# A nanobody against a bacterial Nudix hydrolase

An asparagine on a loop of the target offers a side-chain amide that can both give and accept hydrogen bonds. It belongs to a bacterial Nudix hydrolase domain-containing protein, and the binder facing it is a nanobody of 117 residues.

Target sequence: MAHITRGEAEDRLATWSRREIDNSDGRLRASAVAITVIHRAGVPGIWVLKRPASMRNHAAQFALPGGRLDPGETARGAALRELDEELGIALGDDAVVGVLDDYETRSGYLMTPIVCWVDGDPEITPNPDEVQNVFFVTFNDLAAAPRFISIAESDRPVIQLPIANSLVHAPTAAVIYQFAQVVLAGLKTRVYDLEQPVFAWK

Starting nanobody: QVQLQESGGGLVQAGGSLRLSCKASGITVSSASTTWYRQAPGKERELVALIDNDGDTYTVDSVKGRFTISRDNVQNTVYLEMNNLKPEDTAVYYCNAQISNSPPGYWGQGTQVTVSS

Structures and outcomes here are computed rather than measured, so every effect on binding is at best a reasonable guess. Numbering runs sequentially along each chain, without an antibody scheme. Each round makes changes to the nanobody and is compared with the current lead, the best design so far.

At the start, the nanobody's CDR2 loop lies against target R147, P162 and L167. CDR1 and CDR3 meet the target's loop asparagine, N165, and CDR3 also reaches target Q132, N133 and F135.

## What happens with N96L and P103T?

Predicted binding is weaker, and the variant has no reliable placement. In the current lead, CDR3's N96 hydrogen-bonds to target N165, while P103 only grazes target N133. Leucine cannot make that side-chain bond, a plausible cost, though losing proline's stiffness may matter too.

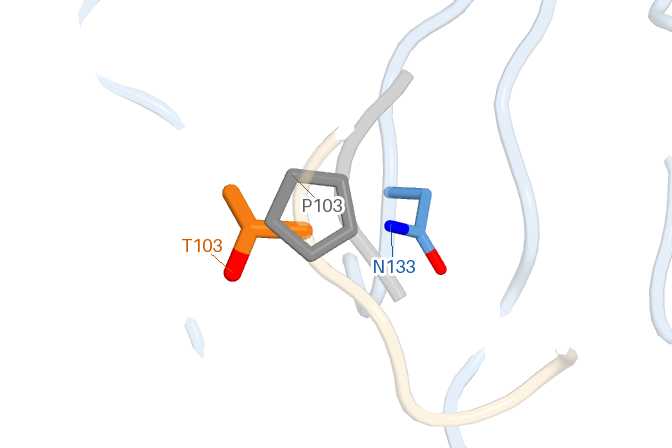
P103T beside target N133, with the old side chain gray, the new one orange and target residues blue. Only one of the repeated predictions is pictured each time, with dashes for its possible hydrogen bonds; the text goes by what most predictions agree on, which may be fewer bonds.

## How do L50T, D56L and S102F fare?

The modelled interface deteriorates sharply, leaving no clear binding position. L50 in CDR2 rests on target P162 and L167, a nonpolar patch that the smaller threonine probably covers poorly. Nearby D56 only brushes target L167, and CDR3's S102 bonds through its backbone to target N133. Any of the changes could contribute.

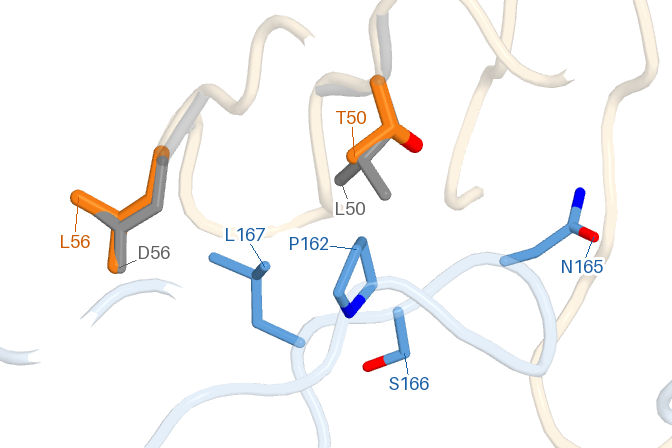
L50T and D56L near target P162, S166 and L167, overlaid on the earlier pose.

## What do S33Y, Y58N and N96S do?

The variant ranks far lower and cannot be placed with confidence. S33 in CDR1 bonds to the backbone of target N165, and N96 bonds to the same residue. Y58 in CDR2 lies against target A145, R147, P162 and L167 and bonds to the A145 backbone. Tyrosine may crowd position 33, while the shorter replacements at 58 and 96 may fall short of their partners.

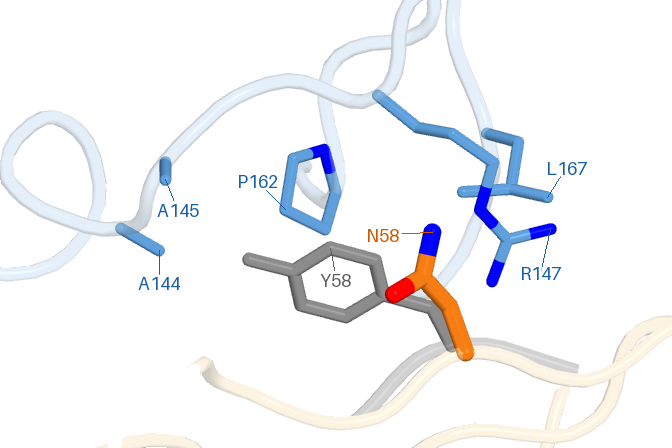
Y58N near target A145, R147, P162 and L167, overlaid on the earlier pose.

## What comes of T35N, S100N and S102D?

Computed binding holds about level. Position 35 in CDR1 skims target N165 before and after. In CDR3, position 100 loses a faint touch on target K50, and position 102 loses its backbone bond to target N133. Those contacts seem dispensable here, and the starting design remains the current lead.

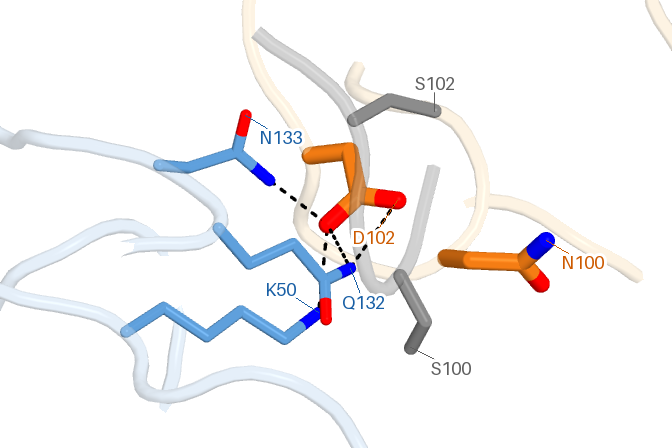
S102D and S100N with target K50, Q132 and N133.

## Where do S33R, T35S and S100P lead?

Predicted binding is much weaker, with no dependable pose. Arginine, like tyrosine earlier, may be too big for the place where S33 meets target N165. T35 and S100 have only marginal contacts, with target N165 and K50 respectively, although proline could also distort CDR3.

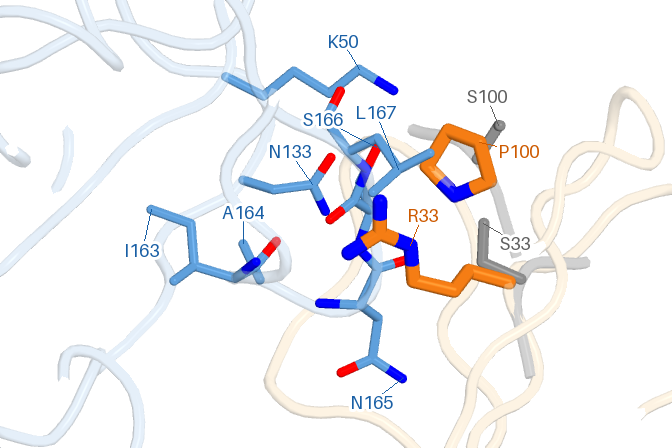
S33R and S100P near target K50, N133 and N165, overlaid on the earlier pose.

## What about T35S, Y58R and Q98L?

The design ranks about the same, but sits differently on the target. R58 leaves the patch tyrosine covered and lies near target R12, an unfavorable pairing of positive charges. In CDR3, Q98 rests on target F135 and N165, whereas L98 meets target T189. S35 grazes target L187 instead of N165.

With the pose altered, the tie says little about what the original site tolerates. The current lead stays.

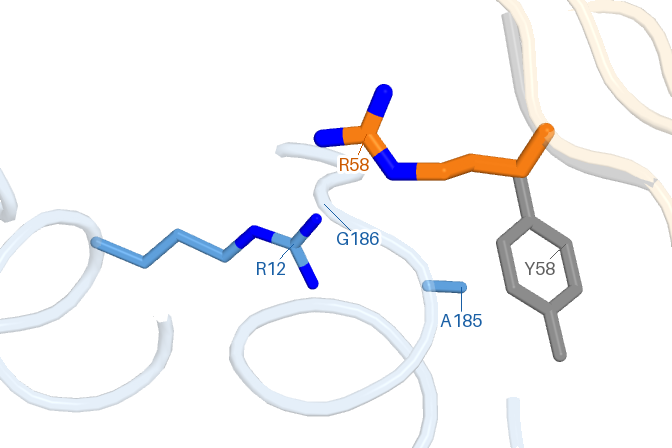
Y58R near target R12, A185 and G186, with the old binder overlaid on the new pose.

## What follows from D52E, Y58F and G105D?

The modelled interface improves greatly, and this becomes the current lead. In CDR2, D52 only brushes target L167, but E52 hydrogen-bonds to target S166 and the L167 backbone, presumably thanks to its longer reach. F58 gives up the bond to target A145 yet keeps its ring against R147, P162 and L167. In CDR3, D105 bonds to target N165, where glycine has no lasting contact.

Elsewhere, binder D56 gains a salt bridge with target R147 and framework E44 bonds to target H3, while binder L50 slips off target P162. No single change can claim the gain.

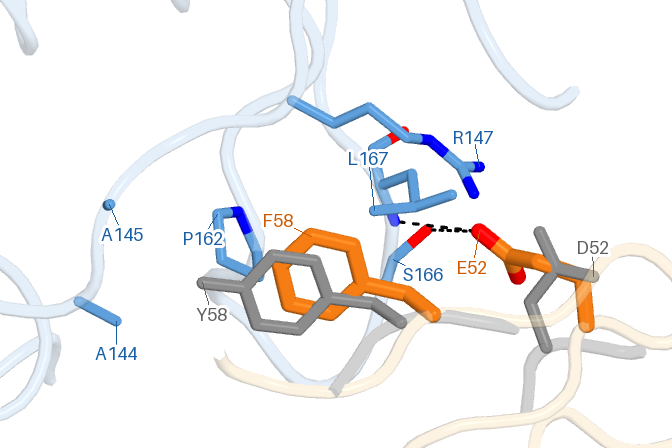
Y58F and D52E with target R147, P162, S166 and L167.

## How does the design respond to F58G and S102R?

Computed binding goes down steeply, and no trustworthy pose emerges. Glycine removes the whole ring that covers target R147, P162 and L167. That seems the likelier cause, since S102 now only skims target Q132 and N133, but arginine's bulk and charge cannot be excluded.

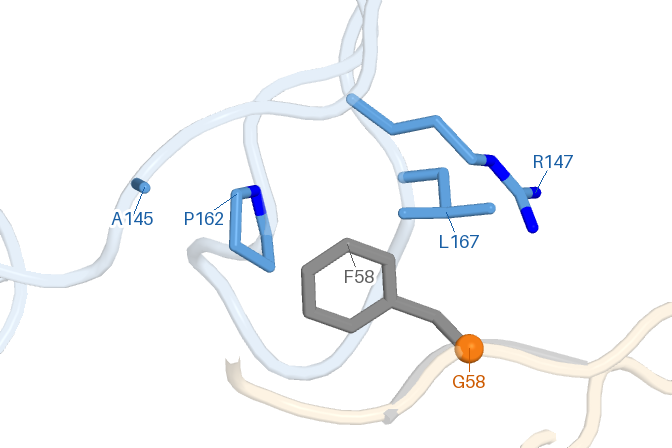
F58G near target R147, P162 and L167, overlaid on the earlier pose.

## What is the effect of L50W, N96Q and Q98L?

The modelled interaction gets much weaker, and its geometry is uncertain. Tryptophan may overfill the space where L50 meets target S166 and L167. Glutamine lengthens the side chain that bonds to target N165. Q98 now rests on target F135 and N165 and bonds to the backbone of A164 and N165, which a leucine side chain cannot do.

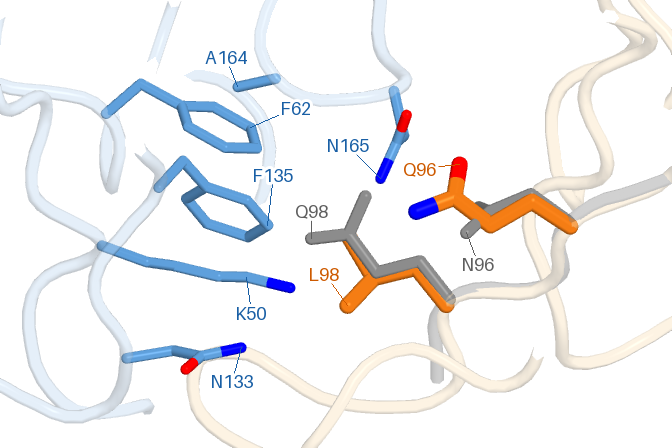
Q98L and N96Q near target F135, A164 and N165, overlaid on the earlier pose.

## How do T57Q, P104L and D105T turn out?

This round ranks far lower, without a settled placement. CDR2's T57 bonds to target R147 through its backbone, which glutamine could in principle preserve, and CDR3's P104 hardly meets target N133. Replacing D105 with an uncharged threonine may cost its bond to target N165, though altered loop shapes could matter as well.

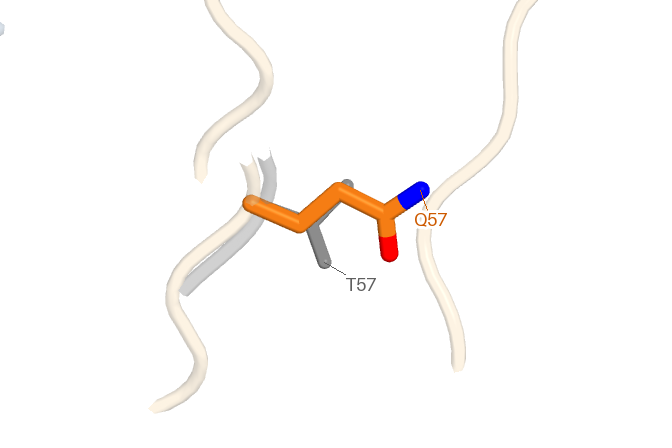
T57Q overlaid on the earlier pose, with no target residue close enough to draw.

## What do N96Q, N101S and P103L bring?

Predicted binding is far weaker, and the nanobody's position is unresolved. N101 and P103 in CDR3 make only glancing contact with target Q132 and N133, respectively. Suspicion again falls on N96, whose bond to target N165 may need asparagine's exact length, though that change never appears alone.

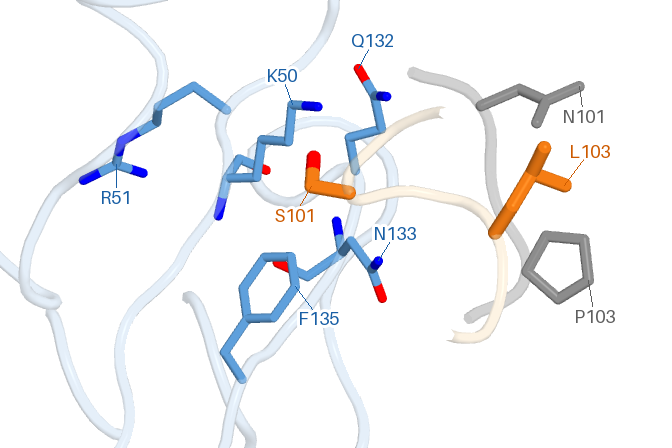
N101S and P103L near target Q132, N133 and F135, overlaid on the earlier pose.

## What happens with T35Q and D56E?

The modelled interface deteriorates badly, with no convincing pose. Glutamate keeps the charge that pairs D56 with target R147, but its extra length may misplace it. Alternatively, glutamine may be too large where T35 grazes target N165. Keeping the charge is not enough in this combination.

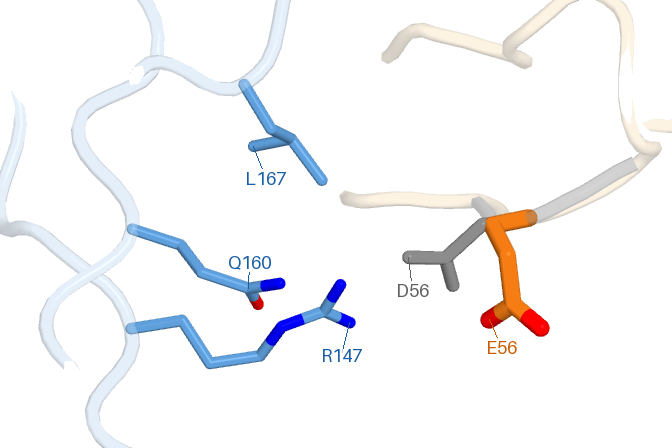
D56E near target R147, Q160 and L167, overlaid on the earlier pose.

## How do F58A, S100P and P104M compare?

Computed binding goes down a long way, and the complex cannot be modelled reliably. Alanine, like glycine, probably leaves target R147, P162 and L167 poorly covered. S100 only brushes target K50 and H58, and P104 target N133, but moving a proline within CDR3 could reshape the loop.

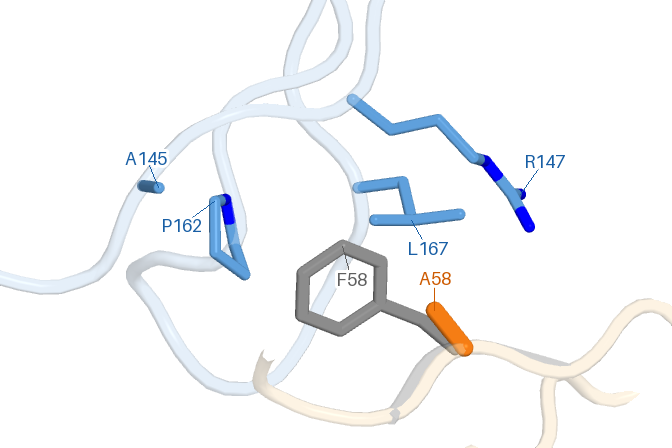
F58A near target R147, P162 and L167, overlaid on the earlier pose.

## What results from S33G and S100V?

The modelled interaction gets stronger, and both changes pass into the current lead. Position 33 still just touches target N165, while position 100 trades faint contacts with target K50 and H58 for faint ones with Q132 and N133.

The gain may come from an accompanying shift in pose. Binder L50 returns to target P162, the I99 backbone bonds to target N133, and D105 forms a salt bridge with target R40. Binder Y37 loses a bond to target N165.

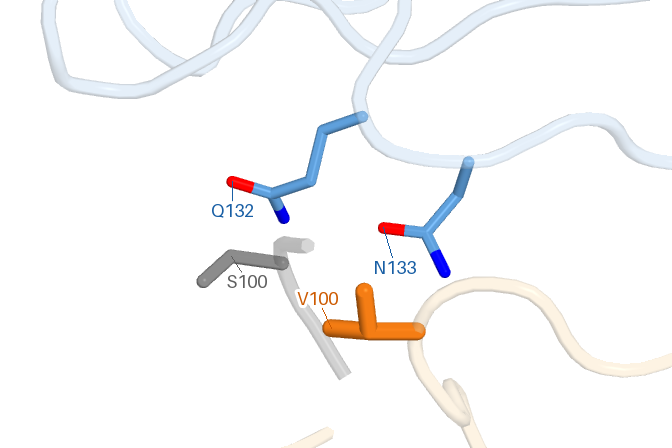
S100V beside target Q132 and N133, with the old binder overlaid on the new pose.

## What do A32I, I99P and N101G do?

The design ranks higher and becomes the current lead. Where N101 only skims target Q132 and N133, G101 bonds through its backbone to N133 and to the Q132 backbone. Glycine's flexibility may let CDR3 settle against this strand. P99 keeps the backbone bond to target N133 and may stiffen the loop.

Position 32 in CDR1 has no lasting target contact either way. The gain comes despite binder Q98 losing its bonds to target K50 and the backbone of A164 and N165.

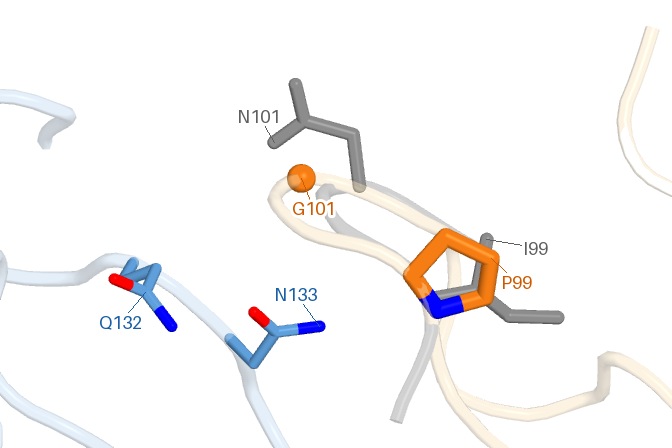
N101G and I99P with target Q132 and N133.

## What comes of D56F, A97Y and Q98V?

Predicted binding is much weaker, and the nanobody adopts a different pose. F56 lies against target R147 and L167 but cannot form aspartate's salt bridge, a likely cost. In CDR3, position 97 loses its light touch on target N165, and position 98 moves from target F135 to F199.

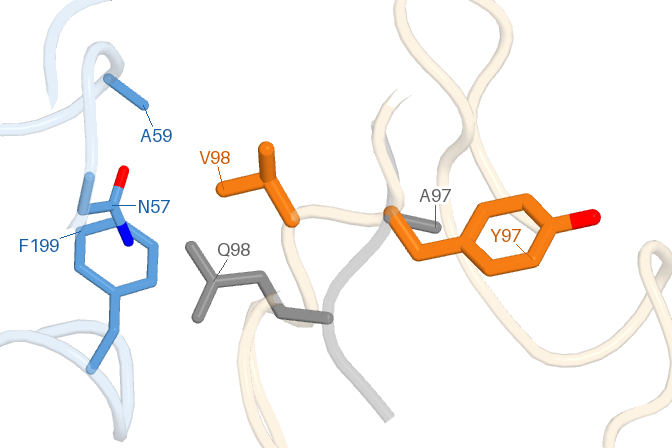
Q98V and A97Y near target N57, A59 and F199, with the old binder overlaid on the new pose.

## Which design comes out on top?

The best design carries A32I, S33G, D52E, Y58F, I99P, S100V, N101G and G105D. It ranks far higher than the start, and its interface is predicted with confidence.

Final nanobody: QVQLQESGGGLVQAGGSLRLSCKASGITVSSIGTTWYRQAPGKERELVALIENDGDTFTVDSVKGRFTISRDNVQNTVYLEMNNLKPEDTAVYYCNAQPVGSPPDYWGQGTQVTVSS

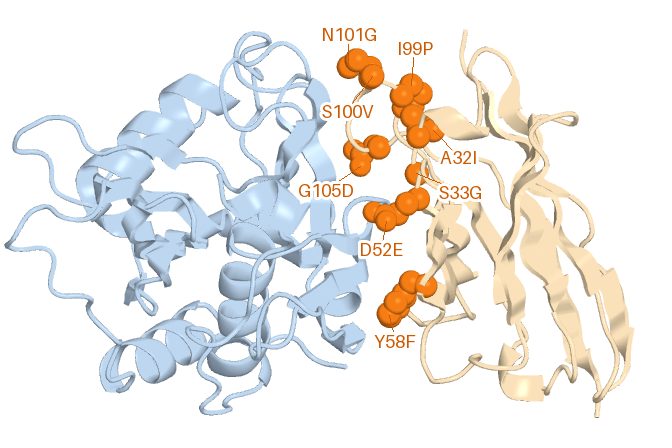
The final complex, with the target pale blue, the binder pale orange and side chains that differ from the start as orange spheres.

## What does this target want from a binder?

Around target R147, P162, S166 and L167, the predictions favor nonpolar cover bordered by acids. Binder F58 and L50 supply the cover, D56 pairs with R147, and E52 reaches S166 and the L167 backbone. Framework E44 and R45 add bonds to target H3 and N140.

At target N165, they favor compact polar partners, binder N96 and T35, with a small residue at 33. Along target Q132 and N133, they favor backbone bonds from P99 and G101, while binder Q98 rests on target F135 and P104 on target W47.

The predictions argue against bulk at binder position 33, small side chains at 58, proline at 100, and replacing L50, D56 or N96. Because every round combines changes, each of these preferences remains an inference.